Biochemist: The target is a GerMN domain-containing protein: MTVYYVAIGDNGTSGPITGCGDSLVATTTAPVRFTDQVGPSIRTLLANKNRAVGLSGLVNVLYQSNLTYLGGELDGSTITIYLSGQFMLSGVCDIPRAKAQLEFTAMAASGATNARVFVNGRPIDDVLSLK

The starting antibody Fv, numbered sequentially along each chain, is: VH: QVQLQESGAGLVKPSETLSLTCGVAGGSVKFYYWSWIRQPPGKGLEWIGEILLSGTANYNPSLKSRVTISVDTSKSQFSLKLSSVTAADTAVYYCARVEVDSSGYLGFDYWGQGTLVTVSS VL: DIQMTQSPSILSASVGDRVTITCRASQSISTVLAWYQQKPGKAPTLVIYDASKLESGVPSRFSGTESGTEFTLTISSLQPDDFATYYCQQHSTDVATFGQGTKLEIK

A model of the two together, with the target as the first chain:
Amino acid sequence: MTVYYVAIGDNGTSGPITGCGDSLVATTTAPVRFTDQVGPSIRTLLANKNRAVGLSGLVNVLYQSNLTYLGGELDGSTITIYLSGQFMLSGVCDIPRAKAQLEFTAMAASGATNARVFVNGRPIDDVLSLK
Amino acid sequence: QVQLQESGAGLVKPSETLSLTCGVAGGSVKFYYWSWIRQPPGKGLEWIGEILLSGTANYNPSLKSRVTISVDTSKSQFSLKLSSVTAADTAVYYCARVEVDSSGYLGFDYWGQGTLVTVSS
Amino acid sequence: DIQMTQSPSILSASVGDRVTITCRASQSISTVLAWYQQKPGKAPTLVIYDASKLESGVPSRFSGTESGTEFTLTISSLQPDDFATYYCQQHSTDVATFGQGTKLEIK
């Protein structure tokens, strides 16, 4: 399974760039026995309650958030995932980081090139007050 | 269009608590990216703190022991309390909206007009 | 805590001049920097965000650039309306900090 974490201030050097000049970095976990990788990958990300990702220097900004994966659907090149719960983020720049961790993890698990995330029935951009 | 307005007492006695409210008008509710910034007369801007969606607040370390920022979603307001004030806390106090999107940091795009708070006996 | 060192403190210039104001961060802040203009008795207004992006409604004579931890606000041809105080501000961490300000005065 592939889960995305953040290299803060890496400015796209180690992976896709996101807001505040960071990089999203793919990490690989052991395979699990599921026919669908989206659920297991998102649950693995959401279950990580540590900000530090081992000794890698990567961070998980979702480590204090209480979110639950409800399901997802792949339609063409777009993966949609549905979550419930609440974000708990430490700073303004954690907002685009949190969105990117969820989106890139879902895209990697599904092979999609685009992602949509809903939290409590609302688009993630509305929940996070992103422009 | 979002509009911000500071309100509260303009005169506070030393050792007491400075208390301000920022009213948010213009149809935007439930957004918690709101900051307090102050400016002593003739001096520069100083960030006091902000409140996030979760209700988590971040504070300037030099003020953290004396400051509380809170939100009342039912009134579309957020507030500042600064305890144990001295003459050094005399300043114009601004509330502001912080904006960010997936492409970057957008800064403080809306500001209140500011309110002068004087600390004097 | 990230310190923003802004220079010069005061800049005297004439209409039509090209002016440059600099901020240096004490550590990497990536592009998480904004520039504000403030006129006497008024609230600050956003000029540049994300280090180099022009806020809507701001004249194109304003620009921002970044090199490492050094950030520059440039006004290519100074107009009468541009005489004001300018502040840089970072928010790369959970704590925001302003530079000390630069007062841009008529020569």

Structural biologist: The structures and binding effects are all computed rather than measured, so they may be mistaken.

Biochemist: The first step is D to S at VH position 101. Does it disrupt association with the target?

Structural biologist: No, it is predicted to promote association. This CDR-H3 residue lies against target K131 before and after, and VH Y32 gains contact with target S129. The aspartate makes no salt bridge with that lysine, so its charge may cost more to desolvate than it repays. VH S101 enters the working design.

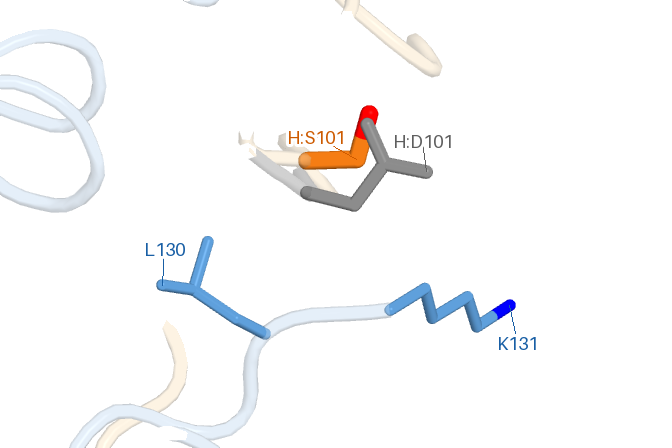
D to S at VH position 101 beside target L130 and K131, with the old side chain gray, the new one orange and target residues blue. Here and below, any dashes link polar atoms that lie close in one sampled model; the text goes by what most predictions agree on, which may be fewer bonds.

Biochemist: If we swap S to A at VH position 54, does the binder hold on any differently?

Structural biologist: Yes, it is predicted to hold on better. In CDR-H2, serine has no stable contact, whereas alanine grazes target F87, perhaps suiting that nonpolar ring. VH L52 now meets target G91 and V92, and VH Y33 replaces VH Y32 against target S129. The edit stays.

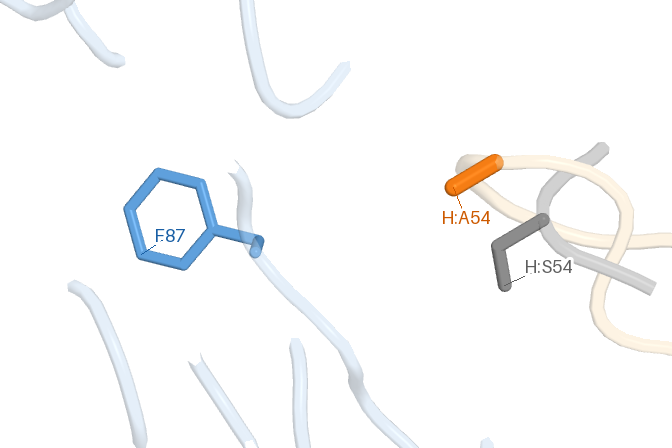
S to A at VH position 54, beside target F87.

Biochemist: Comment on whether S to T at VH position 102 favours or disfavours binding.

Structural biologist: It disfavours predicted binding. This CDR-H3 residue keeps its backbone hydrogen bond with target G19, but its hydrogen bond to target K99 becomes simple packing. VH V100 also loses its backbone bond with target K131, and VH Y105 leaves target V92. The extra methyl may displace the loop, so we keep serine.

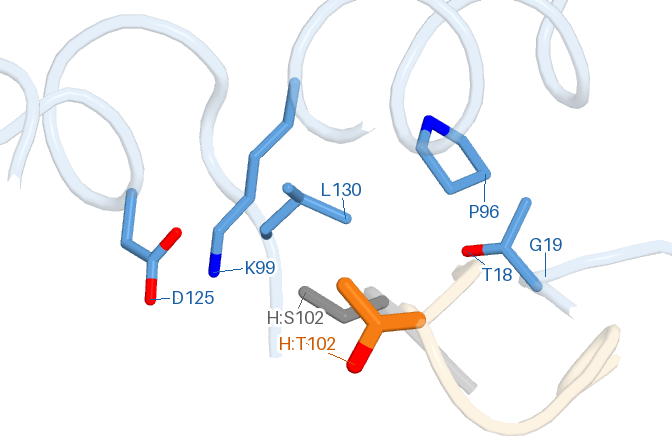
S to T at VH position 102, with target residues including G19, P96 and K99.

Biochemist: Is the version with D to G at VL position 50 a better binder than the working design?

Structural biologist: No, they are predicted to be on par. CDR-L2 gives up only a glancing contact with target G19. VH R97 is no longer close to the like-charged target K131, but no net benefit appears. The working design is unchanged.

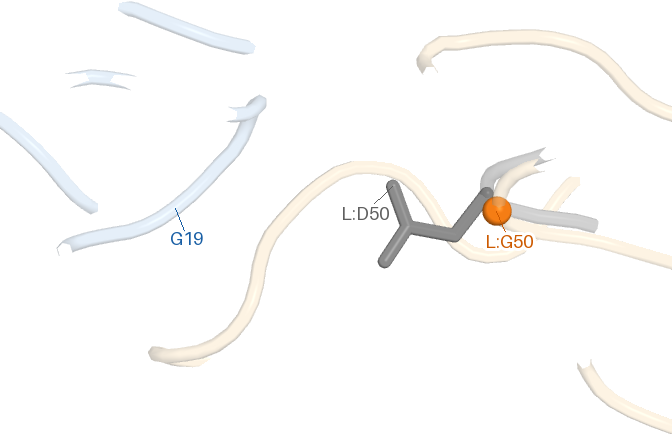
D to G at VL position 50, beside target G19.

Biochemist: Do Y to L at position 32, S to Y at 102 and S to N at 103, all in VH, weaken binding?

Structural biologist: Yes, predicted binding falls sharply. VH positions 32 and 103 still only brush target S129 and G19, respectively. VH Y102 rests against target K99 and A100 but lacks serine's hydrogen bond to the lysine. As with threonine, the VH V100 backbone bond and VH Y105 contact disappear. That suggests position 102 needs a small polar residue, although these edits aren't separated. None is kept.

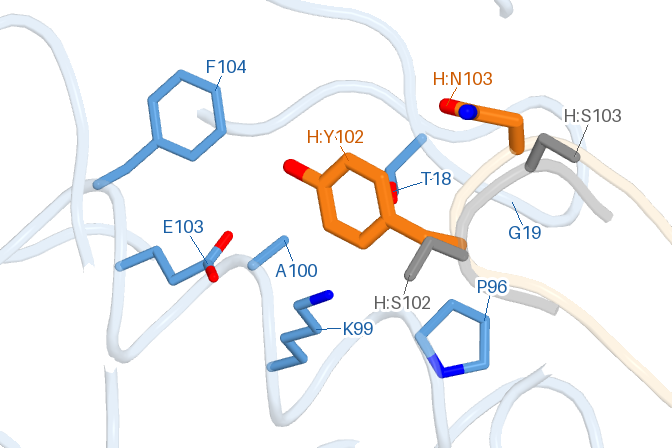
S to Y at VH position 102 and S to N at 103, with target residues including G19, K99 and A100.

Biochemist: Take F to S at VH position 31, V to I at VH 98 and S to Y at VL 92. Do they disrupt association?

Structural biologist: No, modelled association improves. In CDR-L3, VL Y92 reaches the backbone of target G9 with a hydrogen bond, where the shorter serine has no lasting contact. VH S31 retains the backbone bond to target S129, and VH I98 skims target V92 as valine does. VH S102 loses its bond with target G19. No edit can take sole credit, and all three carry forward.

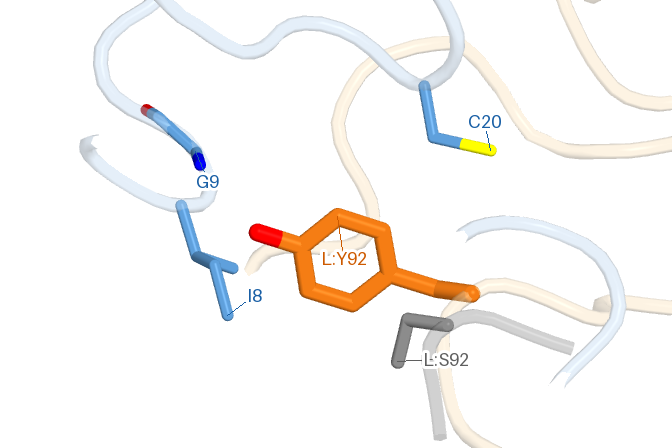
S to Y at VL position 92, beside target I8, G9 and C20.

Biochemist: With S to F at VH position 101, G to W at VH 104 and Y to L at VL 92, does the binder hold on differently?

Structural biologist: Yes, it is predicted to lose much of its hold. VL L92 trades the hydrogen bond to target G9 for packing against target I8. VH F101 still meets target K131, and VH W104 bonds with the backbone of target G19, which glycine only grazes. The contacts don't readily explain so large a loss, though two bulky rings may strain CDR-H3. These edits are dropped.

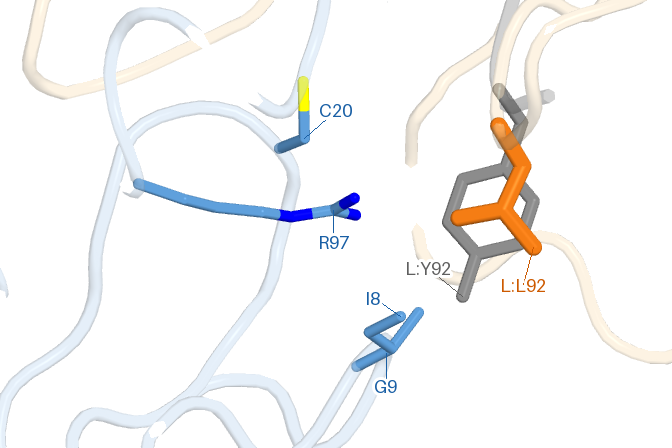
Y to L at VL position 92, beside target I8, G9, C20 and R97.

Biochemist: Comment on whether A to S at position 54, T to V at 56 and S to D at 101, all in VH, favour binding.

Structural biologist: They strongly disfavour it in the prediction. VH positions 54 and 56 remain in light contact with the target loop from F87 to S90, and VH D101 stays against target K131. However, VH V100 loses target I95 and L130, and VH L52 loses target V92. Two edits undo earlier gains, which plausibly contributes, while the effect of VH V56 is unresolved. None stays.

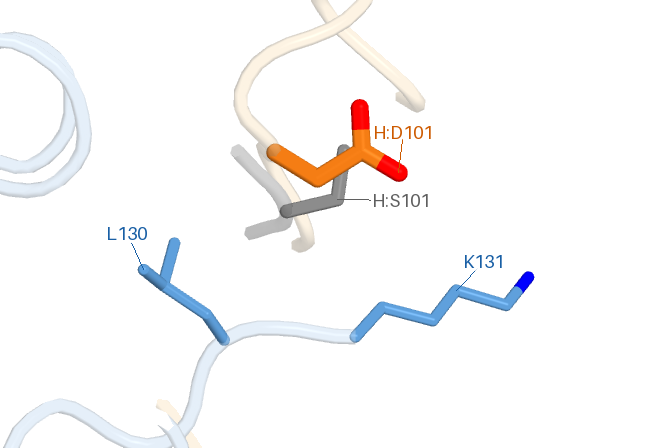
S to D at VH position 101, beside target L130 and K131.

Biochemist: Does V to P at VL position 95 make a better binder than the working design?

Structural biologist: No, it is expected to be a poorer binder. Neither residue steadily contacts the target. VH L53 loses target L128 while VH I98 settles against target V92, so the effect looks indirect, possibly from proline constraining CDR-L3. Valine remains.

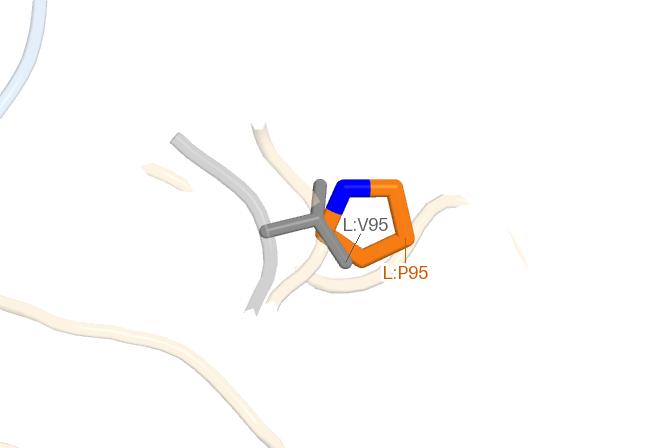
V to P at VL position 95, with no target residue close enough to draw.

Biochemist: Does L to P at VH position 53 weaken binding?

Structural biologist: Yes, greatly, according to the prediction. Leucine nestles against the hydrophobic target F87 and L128, whereas proline merely brushes target S129. Contacts from VH L52 to target V92, VH V100 to target L130 and VL Y92 to target G9 also go. Proline probably lacks the reach and may distort CDR-H2. We keep leucine.

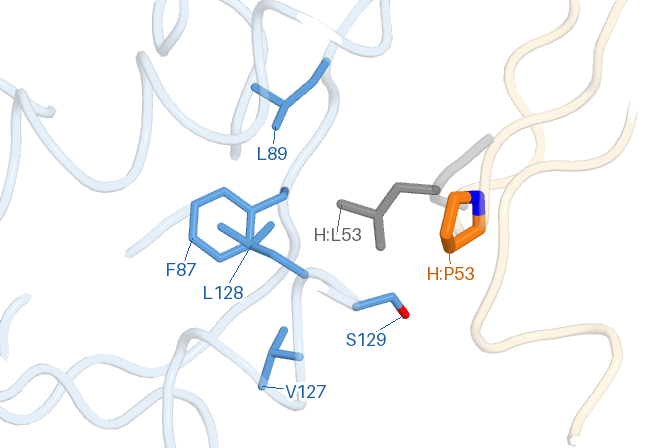
L to P at VH position 53, with target residues including F87, L128 and S129.

Biochemist: Do S to D at position 31, Y to S at 33 and D to G at 109, all in VH, disrupt association?

Structural biologist: No, computed association is promoted. In CDR-H1, VH D31 keeps the backbone bond to target S129, adds a salt bridge with target R122 and contacts target V127. VH S33 surrenders tyrosine's packing and its hydrogen bond to target L128, only grazing target I95. VH position 109 has no steady contact either way.

Elsewhere, VH T56 bonds to the backbone of target L89, VL Y92 loses its bond to target G9, and VH K30 comes near the like-charged target R122. The salt bridge is a plausible contributor, but it isn't isolated. All three edits join the working design.

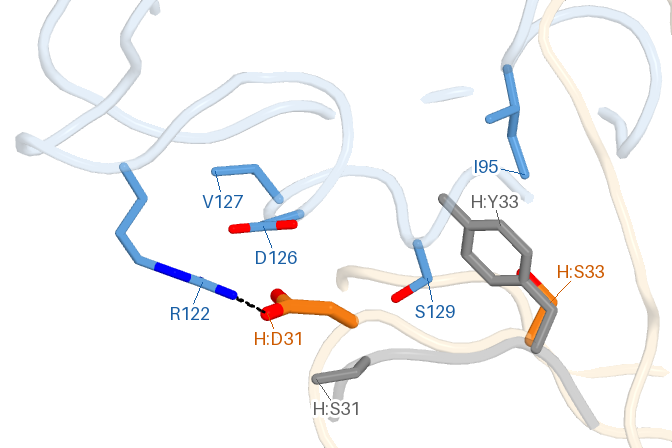
S to D at VH position 31 and Y to S at 33, with the old binder laid onto the new pose, near target residues including I95, R122, V127 and S129.

Biochemist: If we swap V to F at VH position 100, S to M at VL 30 and H to L at VL 91, does the hold change?

Structural biologist: Yes, the predicted hold is far weaker. VH F100 keeps the backbone bond with target K131 but exchanges target I95 and L130 for C20, V92, C93 and P96. VL M30 makes fuller contact around target C20 and G21, and VL L91 stays against target V92. Those additions may not compensate for losing valine's fit, though any of the edits could be responsible. We keep none.

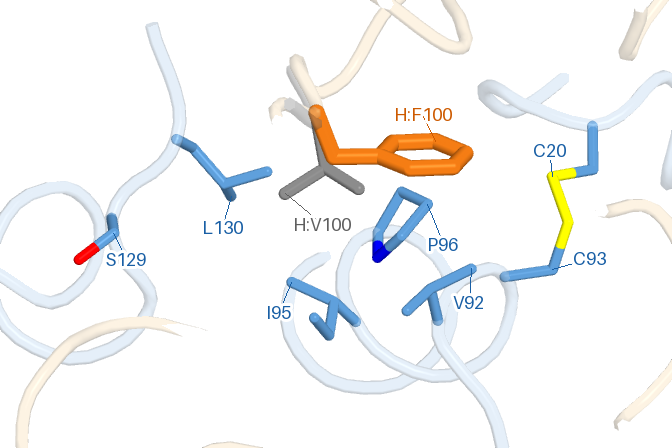
V to F at VH position 100, with target residues including C20, V92, I95 and L130.

Biochemist: Comment on whether E to L at VH position 50, L to W at VH 53 and H to Y at VL 91 favour or disfavour binding.

Structural biologist: They heavily disfavour modelled binding. VH L50 fits more closely against target V92, but VL Y91 leaves that valine and just skims target C93. VH W53 retains target L128 while trading target I95 for F87. The larger rings may fit poorly, although their effects aren't separable. The working design stands.

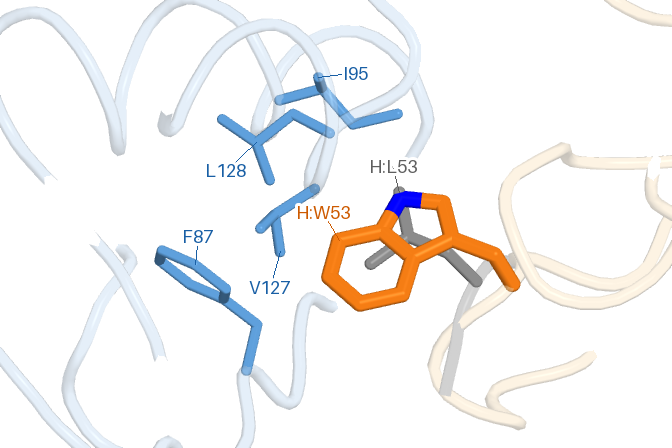
L to W at VH position 53, beside target F87, I95, V127 and L128.

Biochemist: Is the version with E to Y at VH position 99 a better binder?

Structural biologist: No, it is predicted to be much poorer. Tyrosine still lies along target K131 but cannot replace glutamate's salt bridge. VL E55 pairs with the lysine instead, while VH D31, L52 and L53 each lose some packing. I infer that the original charge pair helps seat the VH loops. Glutamate stays.

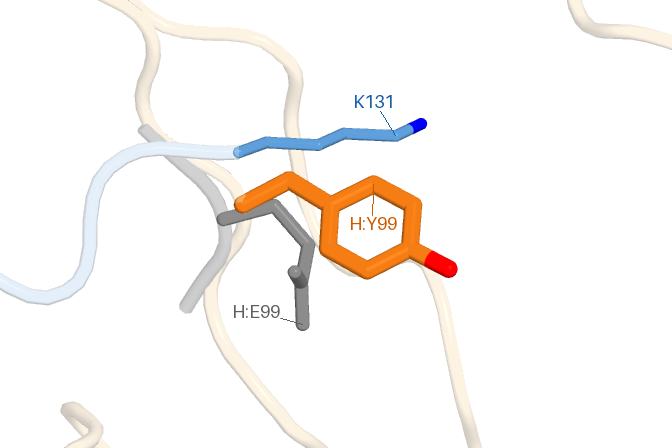
E to Y at VH position 99, beside target K131.

Biochemist: Which design is best overall?

Structural biologist: The one carrying VH D31, S33, A54, I98, S101 and G109 with VL Y92. It is predicted to bind far better than the start, with a confidently modelled interface: VH: QVQLQESGAGLVKPSETLSLTCGVAGGSVKDYSWSWIRQPPGKGLEWIGEILLAGTANYNPSLKSRVTISVDTSKSQFSLKLSSVTAADTAVYYCARIEVSSSGYLGFGYWGQGTLVTVSS VL: DIQMTQSPSILSASVGDRVTITCRASQSISTVLAWYQQKPGKAPTLVIYDASKLESGVPSRFSGTESGTEFTLTISSLQPDDFATYYCQQHYTDVATFGQGTKLEIK

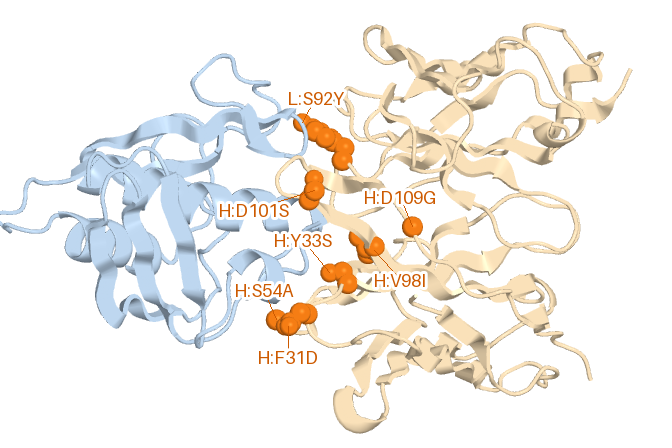
The whole final complex, with the target pale blue, the binder pale orange and side chains that differ from the start as orange spheres.

Biochemist: What does this target want from a binder?

Structural biologist: The predictions favour acidic residues that form salt bridges: VH E99 with target K131 and, less certainly, VH D31 with target R122. Mere proximity to a lysine isn't enough, since serine beats aspartate at VH 101. They also favour aliphatic side chains at VH L52, L53 and V100 against target V92, I95, L128 and L130, with VH Y105 and VL H91 also covering that valine.

Small residues suit VH 54 and 102, with alanine near target F87 and serine bonding to target K99. Polar VH T56 and N58 engage the backbone of target L89 and S90. The predictions argue against proline at VH 53 or VL 95, enlarging VH S102, and losing the charge at VH 99. New aromatic bulk at VH 53, 100, 101 or 104 also looks unfavourable, though that evidence comes only from combined edits.